# Reshaping a minibinder for a DUF1795 protein

Our target is a DUF1795 domain-containing protein from Nocardioides.

Target sequence: MTRLRDLTIALPPRWRRRSDPDHGVLVHARAATLPESGVAPELVLRCAPVDDDLEQWRADAMGELAGQLVGFEVDDEDAFELEGRPVVYARFAHRLGSTDLVSEQWSWLLGGTGITLTGTVAREDYADYCEVFDAVAATFEPGSRAA

Starting minibinder sequence: NNDGLRGNPEGEFELEGIEIELPSDSVSAQRRIIEELKYHGSYSQHRAIKFRIAFHLGLEWRNLPPEEIGMEEFIEGAAEAIREVREELREEER

The two are predicted to dock like this:
């Protein structure tokens, strides 16, 4: 049973954190203050084994989400380098009950391990939190050993 | 100085062809402009614009724009950043 080591990410300081390594959840962070929408913004960092290259893995994952999520629609996709590492980005809409949600997802492939960071917020709250999600994604350090 | 425009124009605002609804508070208006960029191009494109804005204004982007930058100065830096990134993309086309 292999855990990722030396993985670091800087989460917002007032968010409540938990983990569930048995289900591949390295961190689940939720805003402590509930917006007027009633939907708590969340950041989830997950890991899973991956046998494909980065772009194939994410294309397949997007297809799977299209079958799983209500109202799924991709608003933006991109592949680039973030802080010197290849990353695949997606922003997509979906719904939970009557609530319209926006998720942003950054995905990295590290050896045979896929890492995803997903930020989710109510559509009406996106303007208030999109920069928080961007800032967290920029802090991801997947393979550095401590000096 | 000028007896016309001063401060943040509340309501409908246009920045380099992007129509944005601005709140009256300067920090919120700057945040709204930055968020609106996400709807006008790819993720890497709007990130390039944000870094260019920070460069023009002498800011550390990760620290969010502080109130010491006036809205007029922010708008000028943002307009220049948008134009520069658009020109770079056009030159890449051929």
């Amino acid at each position: 049973m292999t855990r990722l080591r030396d993985l670091t990410i800087a989460l917002p300081p007032r968010w409540r954190r938990r983990s569930d390594p048995d289900h591949g959840v390295l961190v689940h962070a939720r805003a402590a203050t509930l917006p007027e929408s009633g939907v708590a913004p969340e950041l989830v960092l997950r890991c899973a084994p991956v046998d494909d290259d980065l772009e194939q893995w994410r294309a397949d994952a997007m297809g799977e989400l299209a079958g799983q999520l209500v109202g799924f629609e991709v608003d933006d996709e991109d592949a680039f380098e973030l802080e010197g590492r290849p990353v695949v980005y997606a922003r997509f809409a979906h719904r939970l009950g009557s609530t319209d949600l926006v998720s942003e997802q950054w995905s990295w492939l590290l050896g045979g391990t896929g890492i995803t960071l997903t930020g989710t917020v109510a559509r009406e709250d996106y303007a208030d939190y999109c920069e928080v999600f961007d800032a967290v994604a920029a802090t991801f350090e997947p393979g550095s050993r401590a000096a | 100085n000028n007896d016309g425009l001063r401060g943040n124009p509340e309501g409908e605002f246009e920045l380099e062809g992007i129509e944005i609804e601005l709140p009256s508070d300067s920090v919120s208006a700057q945040r709204r402009i930055i968020e609106e960029l996400k709807y006008h191009g790819s993720y890497s494109q709007h990130r390039a614009i944000k870094f260019r804005i920070a460069f023009h204004l002498g800011l550390e982007w990760r620290n969010l724009p502080p109130e010491e930058i006036g809205m007029e100065e922010f708008i000028e830096g943002a307009a220049e950043a948008i134009r520069e990134v658009r020109e770079e993309l056009r030159e890449e086309e051929r």

Every structure and outcome we discuss comes from computation, and none has been measured at the bench.

## Round 1: S42T

We begin in a binder loop with S42T, which is predicted to be helpful. The serine only grazes the target's D76 and D78, whereas threonine hydrogen-bonds to D78 and rests against it. Threonine keeps the hydroxyl and adds a methyl branch, which probably holds that hydroxyl in a useful orientation. This variant becomes the parent, the best design so far and the one we mutate next.

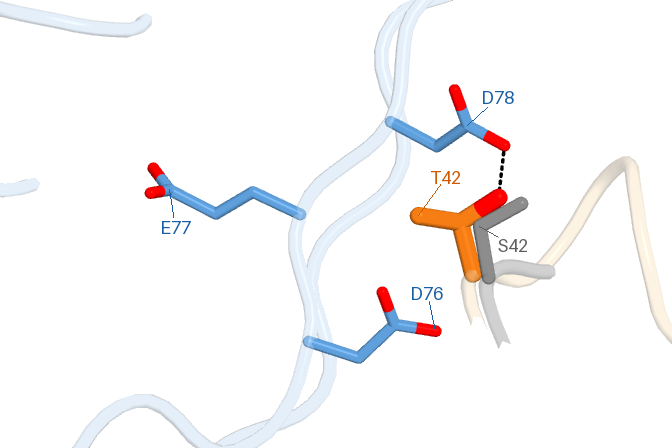
S42T near target D76, E77 and D78, with the old side chain in gray, the new one in orange and target residues in blue. Dashes in these pictures mark polar contacts in a single prediction; some don't hold up in repeat predictions, and the text doesn't count them.

## Round 2: R47E

R47E, in the binder's second helix, is predicted to be very harmful. The arginine forms a salt bridge with the target's E83, and with glutamate there, the binder cannot be placed reliably on the target. Reversing the charge likely turns attraction into repulsion. We keep R47.

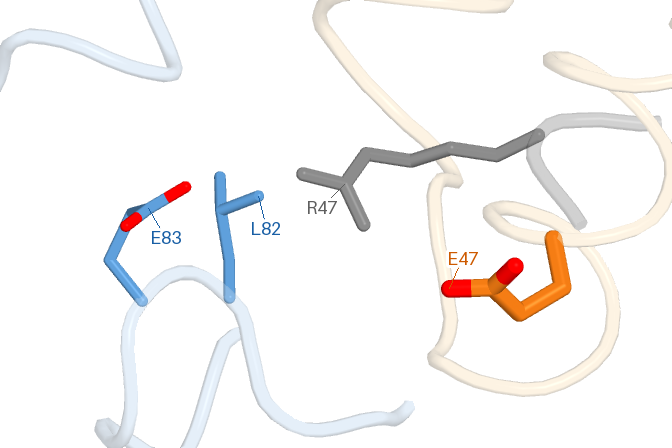
R47E laid onto the parent's pose, beside target L82 and E83.

## Round 3: Y43A

On the same helix, Y43A is predicted to be severely harmful. Consider how much this tyrosine does: it nestles against the target's F80, Y89, W106 and D134, hydrogen-bonds to W106 and D134, and makes a backbone hydrogen bond with D76. The alanine variant has no dependable pose, presumably because a methyl group can neither fill that aromatic pocket nor reach its polar groups. The tyrosine stays.

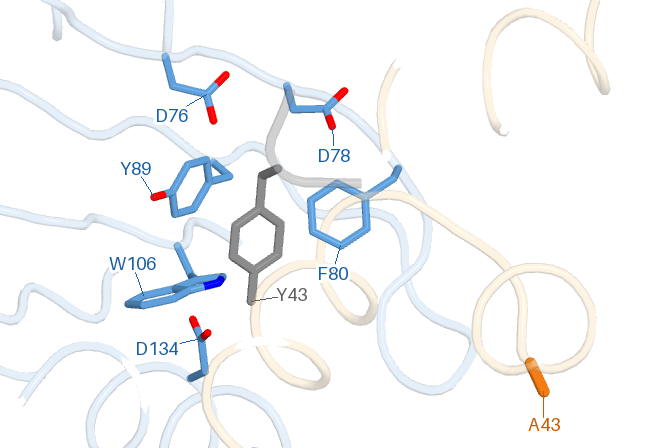
Y43A superimposed on the parent's pose, among target D76, D78, F80, Y89, W106 and D134.

## Round 4: Y39E

Now to the first helix, where Y39E is predicted to be harmful. In the parent, this tyrosine leans on the target's Y126; with glutamate, the binder's placement becomes uncertain. A flexible, charged side chain is plausibly a poor substitute for a ring next to another ring, and the parent is unchanged.

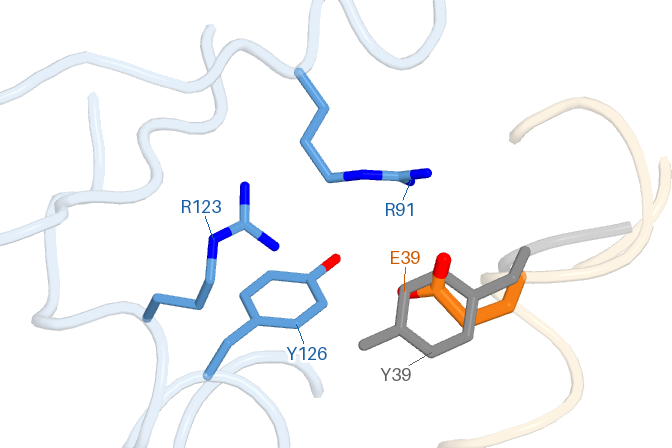
Y39E with target R91, R123 and Y126.

## Round 5: S44E

S44E, in the second helix, is predicted to be strongly harmful. The serine lies against the target's F80 and is tied to D78 by both side-chain and backbone hydrogen bonds. No convincing complex emerges for the mutant. Glutamate may simply be too long for this spot, and it would also bring a negative charge up to an aspartate. We set it aside.

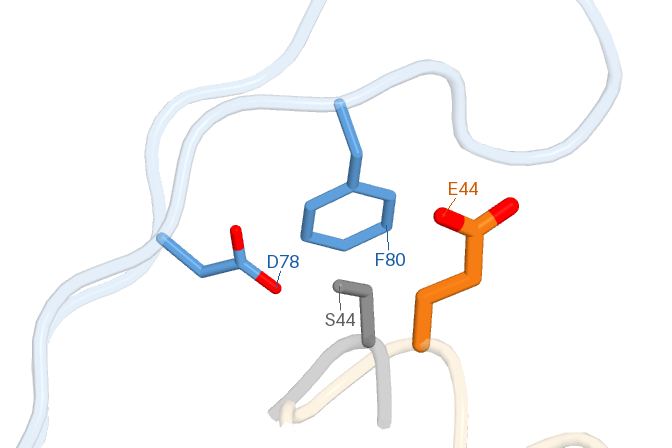
S44E next to target D78 and F80.

## Round 6: I34L

I34L, in the first helix, is predicted to be helpful. The parent's isoleucine hardly reaches the target's E131, while leucine settles against it. Nearby, the binder's R31 gains a salt bridge with the target's D128. These two side chains are isomers, so the likely explanation is shape: leucine branches farther from the backbone, and it also sits more comfortably in a helix. Our parent is now S42T+I34L.

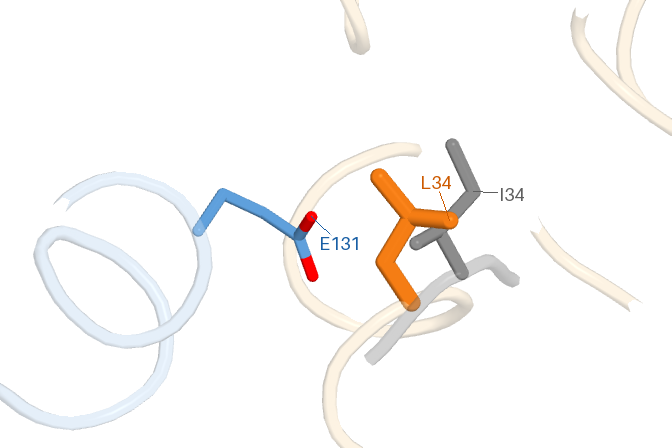
I34L beside target E131.

## Round 7: Y39D

Back at binder position 39, Y39D is predicted to be very harmful. In this parent the tyrosine lies against both R91 and Y126 of the target. Aspartate gives up that packing for a salt bridge with R91. With both acids faring worse than tyrosine, we can infer that the broad ring is worth more here than a complementary charge. Y39 remains.

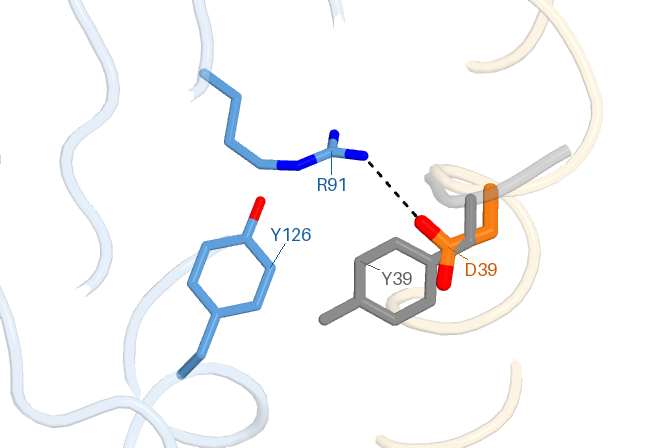
Y39D with target R91 and Y126.

## Round 8: E35N

One helical turn away, E35N is predicted to be highly harmful. Glutamate touches the target's Y126 and A127, whereas asparagine touches A127 and C130. The losses spread: binder R31 loses its salt bridge to target D128, binder Y39 its packing with target R91, and binder Y43 its backbone hydrogen bond with target D78. The shorter, neutral side chain may let the binder seat differently, so we stay with glutamate.

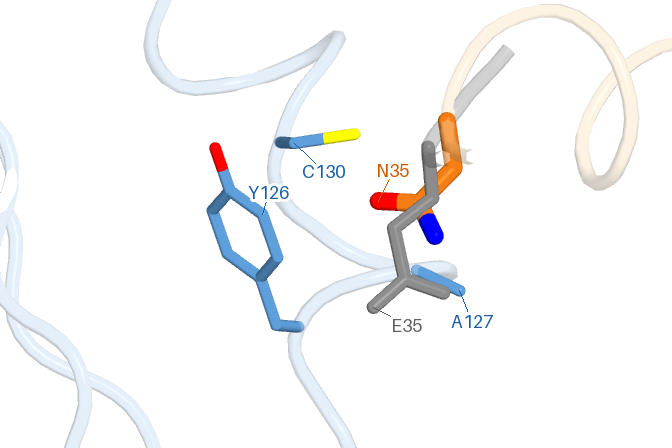
E35N near target Y126, A127 and C130.

## Round 9: S44W

The mutation S44W is predicted to be severely harmful. Where serine fits against the target's D78 and F80, tryptophan leaves us without a trustworthy pose. You might imagine its ring stacking with F80, but there is probably too little room, and serine's hydroxyl is gone too. The parent stands.

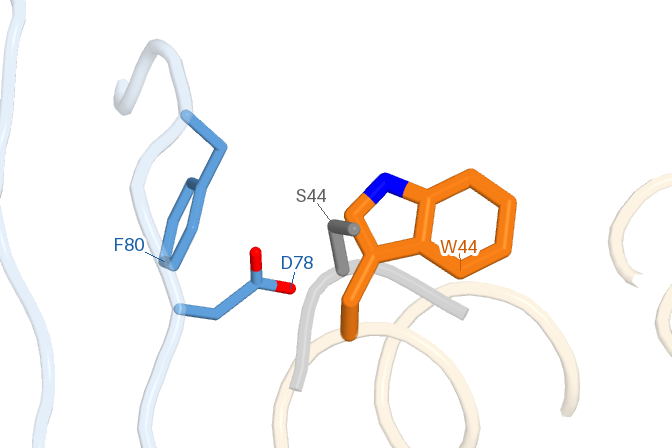
S44W alongside target D78 and F80.

## Round 10: G41F

G41F, in the loop between the binder's first two helices, is predicted to be very helpful. The contacts do not explain why. Glycine and phenylalanine alike only brush the target's D76, and binder T42 actually loses its packing against target D78. Replacing a flexible glycine might steady the loop, but that is conjecture. We carry S42T+I34L+G41F forward.

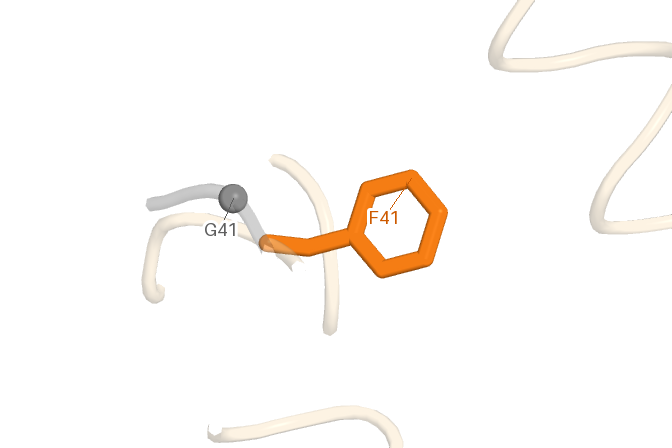
G41F, with no target residue close enough to be drawn.

## Round 11: Y43S

Y43S is predicted to be strongly harmful. The parent's tyrosine has all the contacts we met earlier, plus packing and a backbone hydrogen bond with the target's D78. With serine, the binder finds no well-defined position. Taken with the alanine result, this suggests that a hydroxyl alone is insufficient: the ring must fill the pocket and deliver it to the target's W106 and D134. We retain Y43.

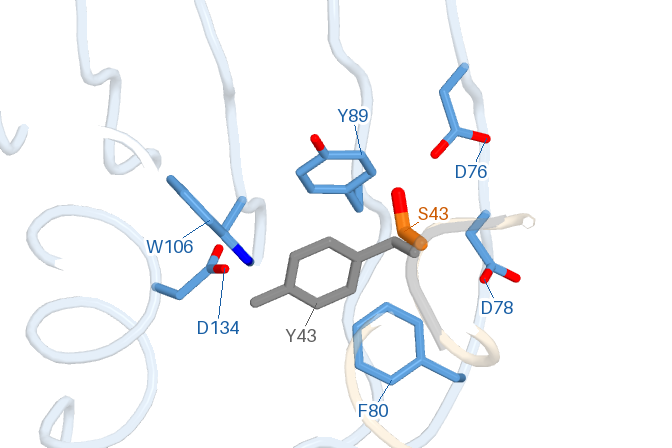
Y43S laid onto the parent's pose, with target D76, D78, F80, Y89, W106 and D134.

## Round 12: L34F

Returning to the first helix, we find that L34F is predicted to be harmful. Phenylalanine meets the target's E131 just as leucine does. Elsewhere, binder K38 gains a salt bridge with target E104, while binder Y43 stops packing against target D78. That exchange does not clearly account for the outcome, though the bulkier ring may nudge the helix out of its preferred seat. Leucine stays.

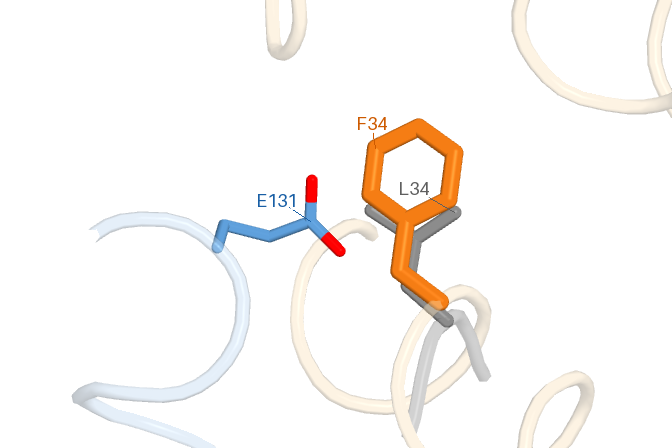
L34F next to target E131.

## Round 13: S44I

S44I is predicted to be very harmful. Isoleucine preserves the backbone hydrogen bond with the target's D78 and the contact with F80, but its side chain cannot hydrogen-bond. Binder T42 loses its own bond to D78, and a new salt bridge from binder K38 to target E104 does not compensate. Acidic, aromatic and aliphatic replacements have now all fared badly, which points to a need for serine's small size and hydroxyl. We keep S44.

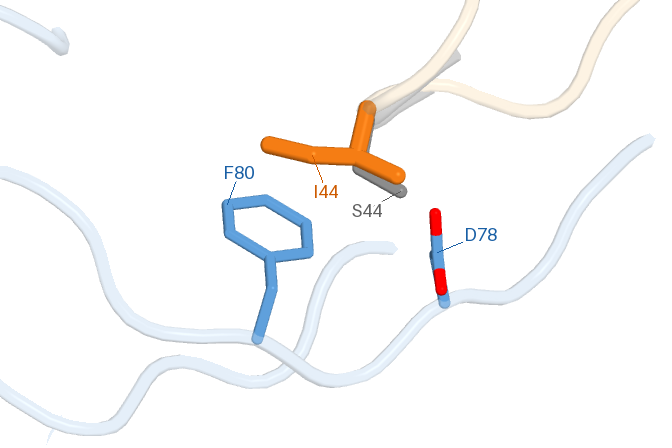
S44I with target D78 and F80.

## Round 14: R47N

Farther along the second helix, R47N is predicted to be highly harmful. Arginine runs along the target's L82 and pairs with E83, while asparagine makes no lasting contact with the target. Since even a neutral replacement suffers, repulsion is unlikely to be the whole story for R47E. The position seems to need reach and positive charge, and arginine remains.

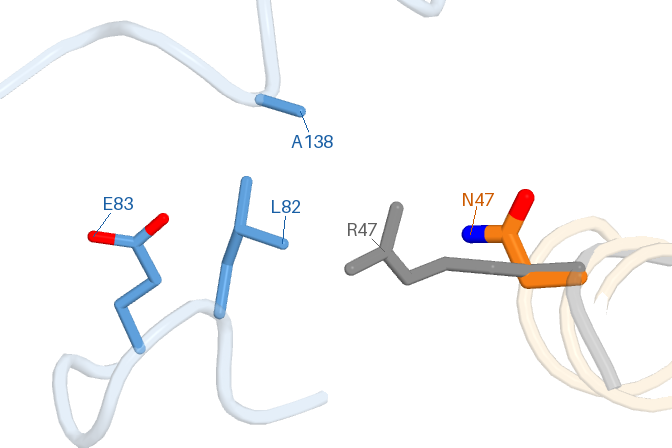
R47N near target L82, E83 and A138.

## Round 15: K50I

K50I, another turn down that helix, is predicted to be severely harmful. Lysine lies against the target's E131 and forms salt bridges with E131 and D134. Isoleucine holds on to neither, most likely because it is too short and has no charge to offer this acidic patch. The mutation is dropped.

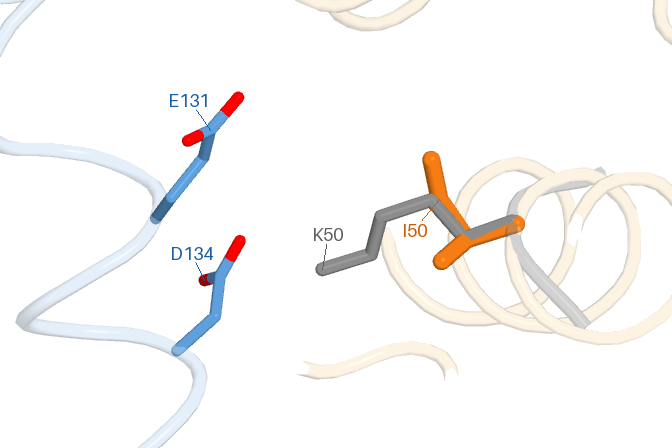
K50I beside target E131 and D134.

## Round 16: K38R

In the first helix, K38R is predicted to be harmful. Arginine keeps lysine's contacts with the target: a backbone hydrogen bond with R91, packing against Y126 and C130, and a salt bridge with D134. It even adds a salt bridge to target E131, and binder H46 gains a hydrogen bond to D134.

But binder R47 lets go of the target's L82 and E83, and binder Y43 no longer rests against target D78. The larger charged group appears to buy local contacts at the second helix's expense, so we keep lysine.

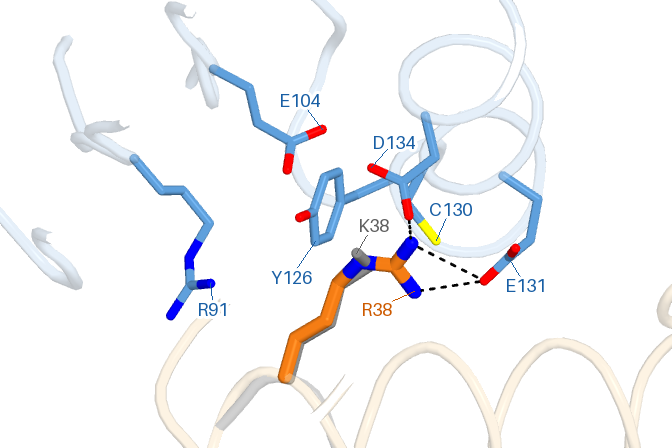
K38R among target R91, E104, Y126, C130, E131 and D134.

## Round 17: L34R

L34R is predicted to be harmful. Arginine maintains leucine's packing against the target's E131 and adds a salt bridge to it. Meanwhile, binder K50 loses its own bridge to E131, and binder E35 and Y43 lose their packing with target Y126 and D78, respectively. The arginine may compete with K50 and, like phenylalanine, be too large to leave its neighbors undisturbed. We keep L34.

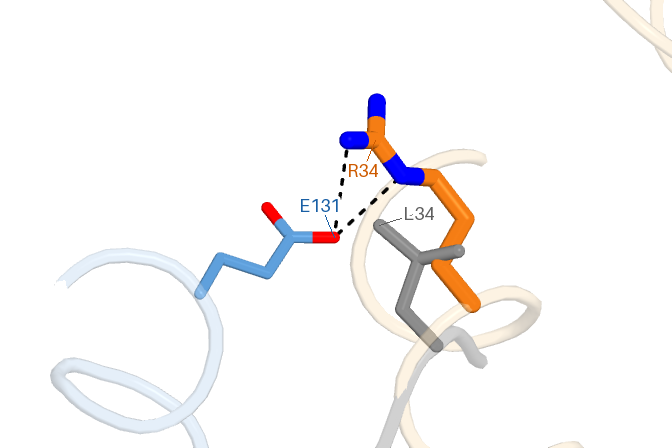
L34R alongside target E131.

## The best design and what the target wants

The best design overall is S42T+I34L+G41F. It is predicted to be far better than the start, and its interface is modelled with confidence.

Final sequence: NNDGLRGNPEGEFELEGIEIELPSDSVSAQRRILEELKYHFTYSQHRAIKFRIAFHLGLEWRNLPPEEIGMEEFIEGAAEAIREVREELREEER

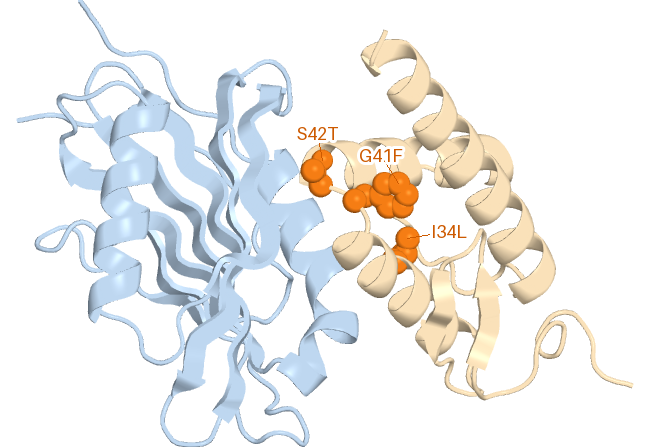
The whole final complex, with the target in pale blue, the binder in pale orange and the side chains changed by S42T+I34L+G41F as orange spheres.

So what should you take away? The predictions favor a tyrosine at binder position 43, filling the pocket formed by the target's F80, Y89 and W106 and hydrogen-bonding to W106 and D134. On either side they favor small hydroxyl-bearing residues, T42 and S44, directed at the target's D78. They also favor long, positive side chains facing the target's acids: binder R47 for E83, K50 for E131 and D134, and K38, in preference to arginine, for D134.

On the binder's first helix, the preferred residues are leucine at 34, against target E131, and glutamate at 35 and tyrosine at 39, around target Y126. Phenylalanine is strongly favored over glycine at loop position 41, for reasons the contacts leave open.

The predictions argue against shrinking binder residue 43, enlarging 44, putting an acid at 39, swapping 35 for asparagine, adding bulk at 34, or removing the positive charge at 47 or 50. They also warn against judging a mutation by a new salt bridge alone, because on this target such a gain repeatedly comes with the loss of packing or polar contacts that seem to matter more.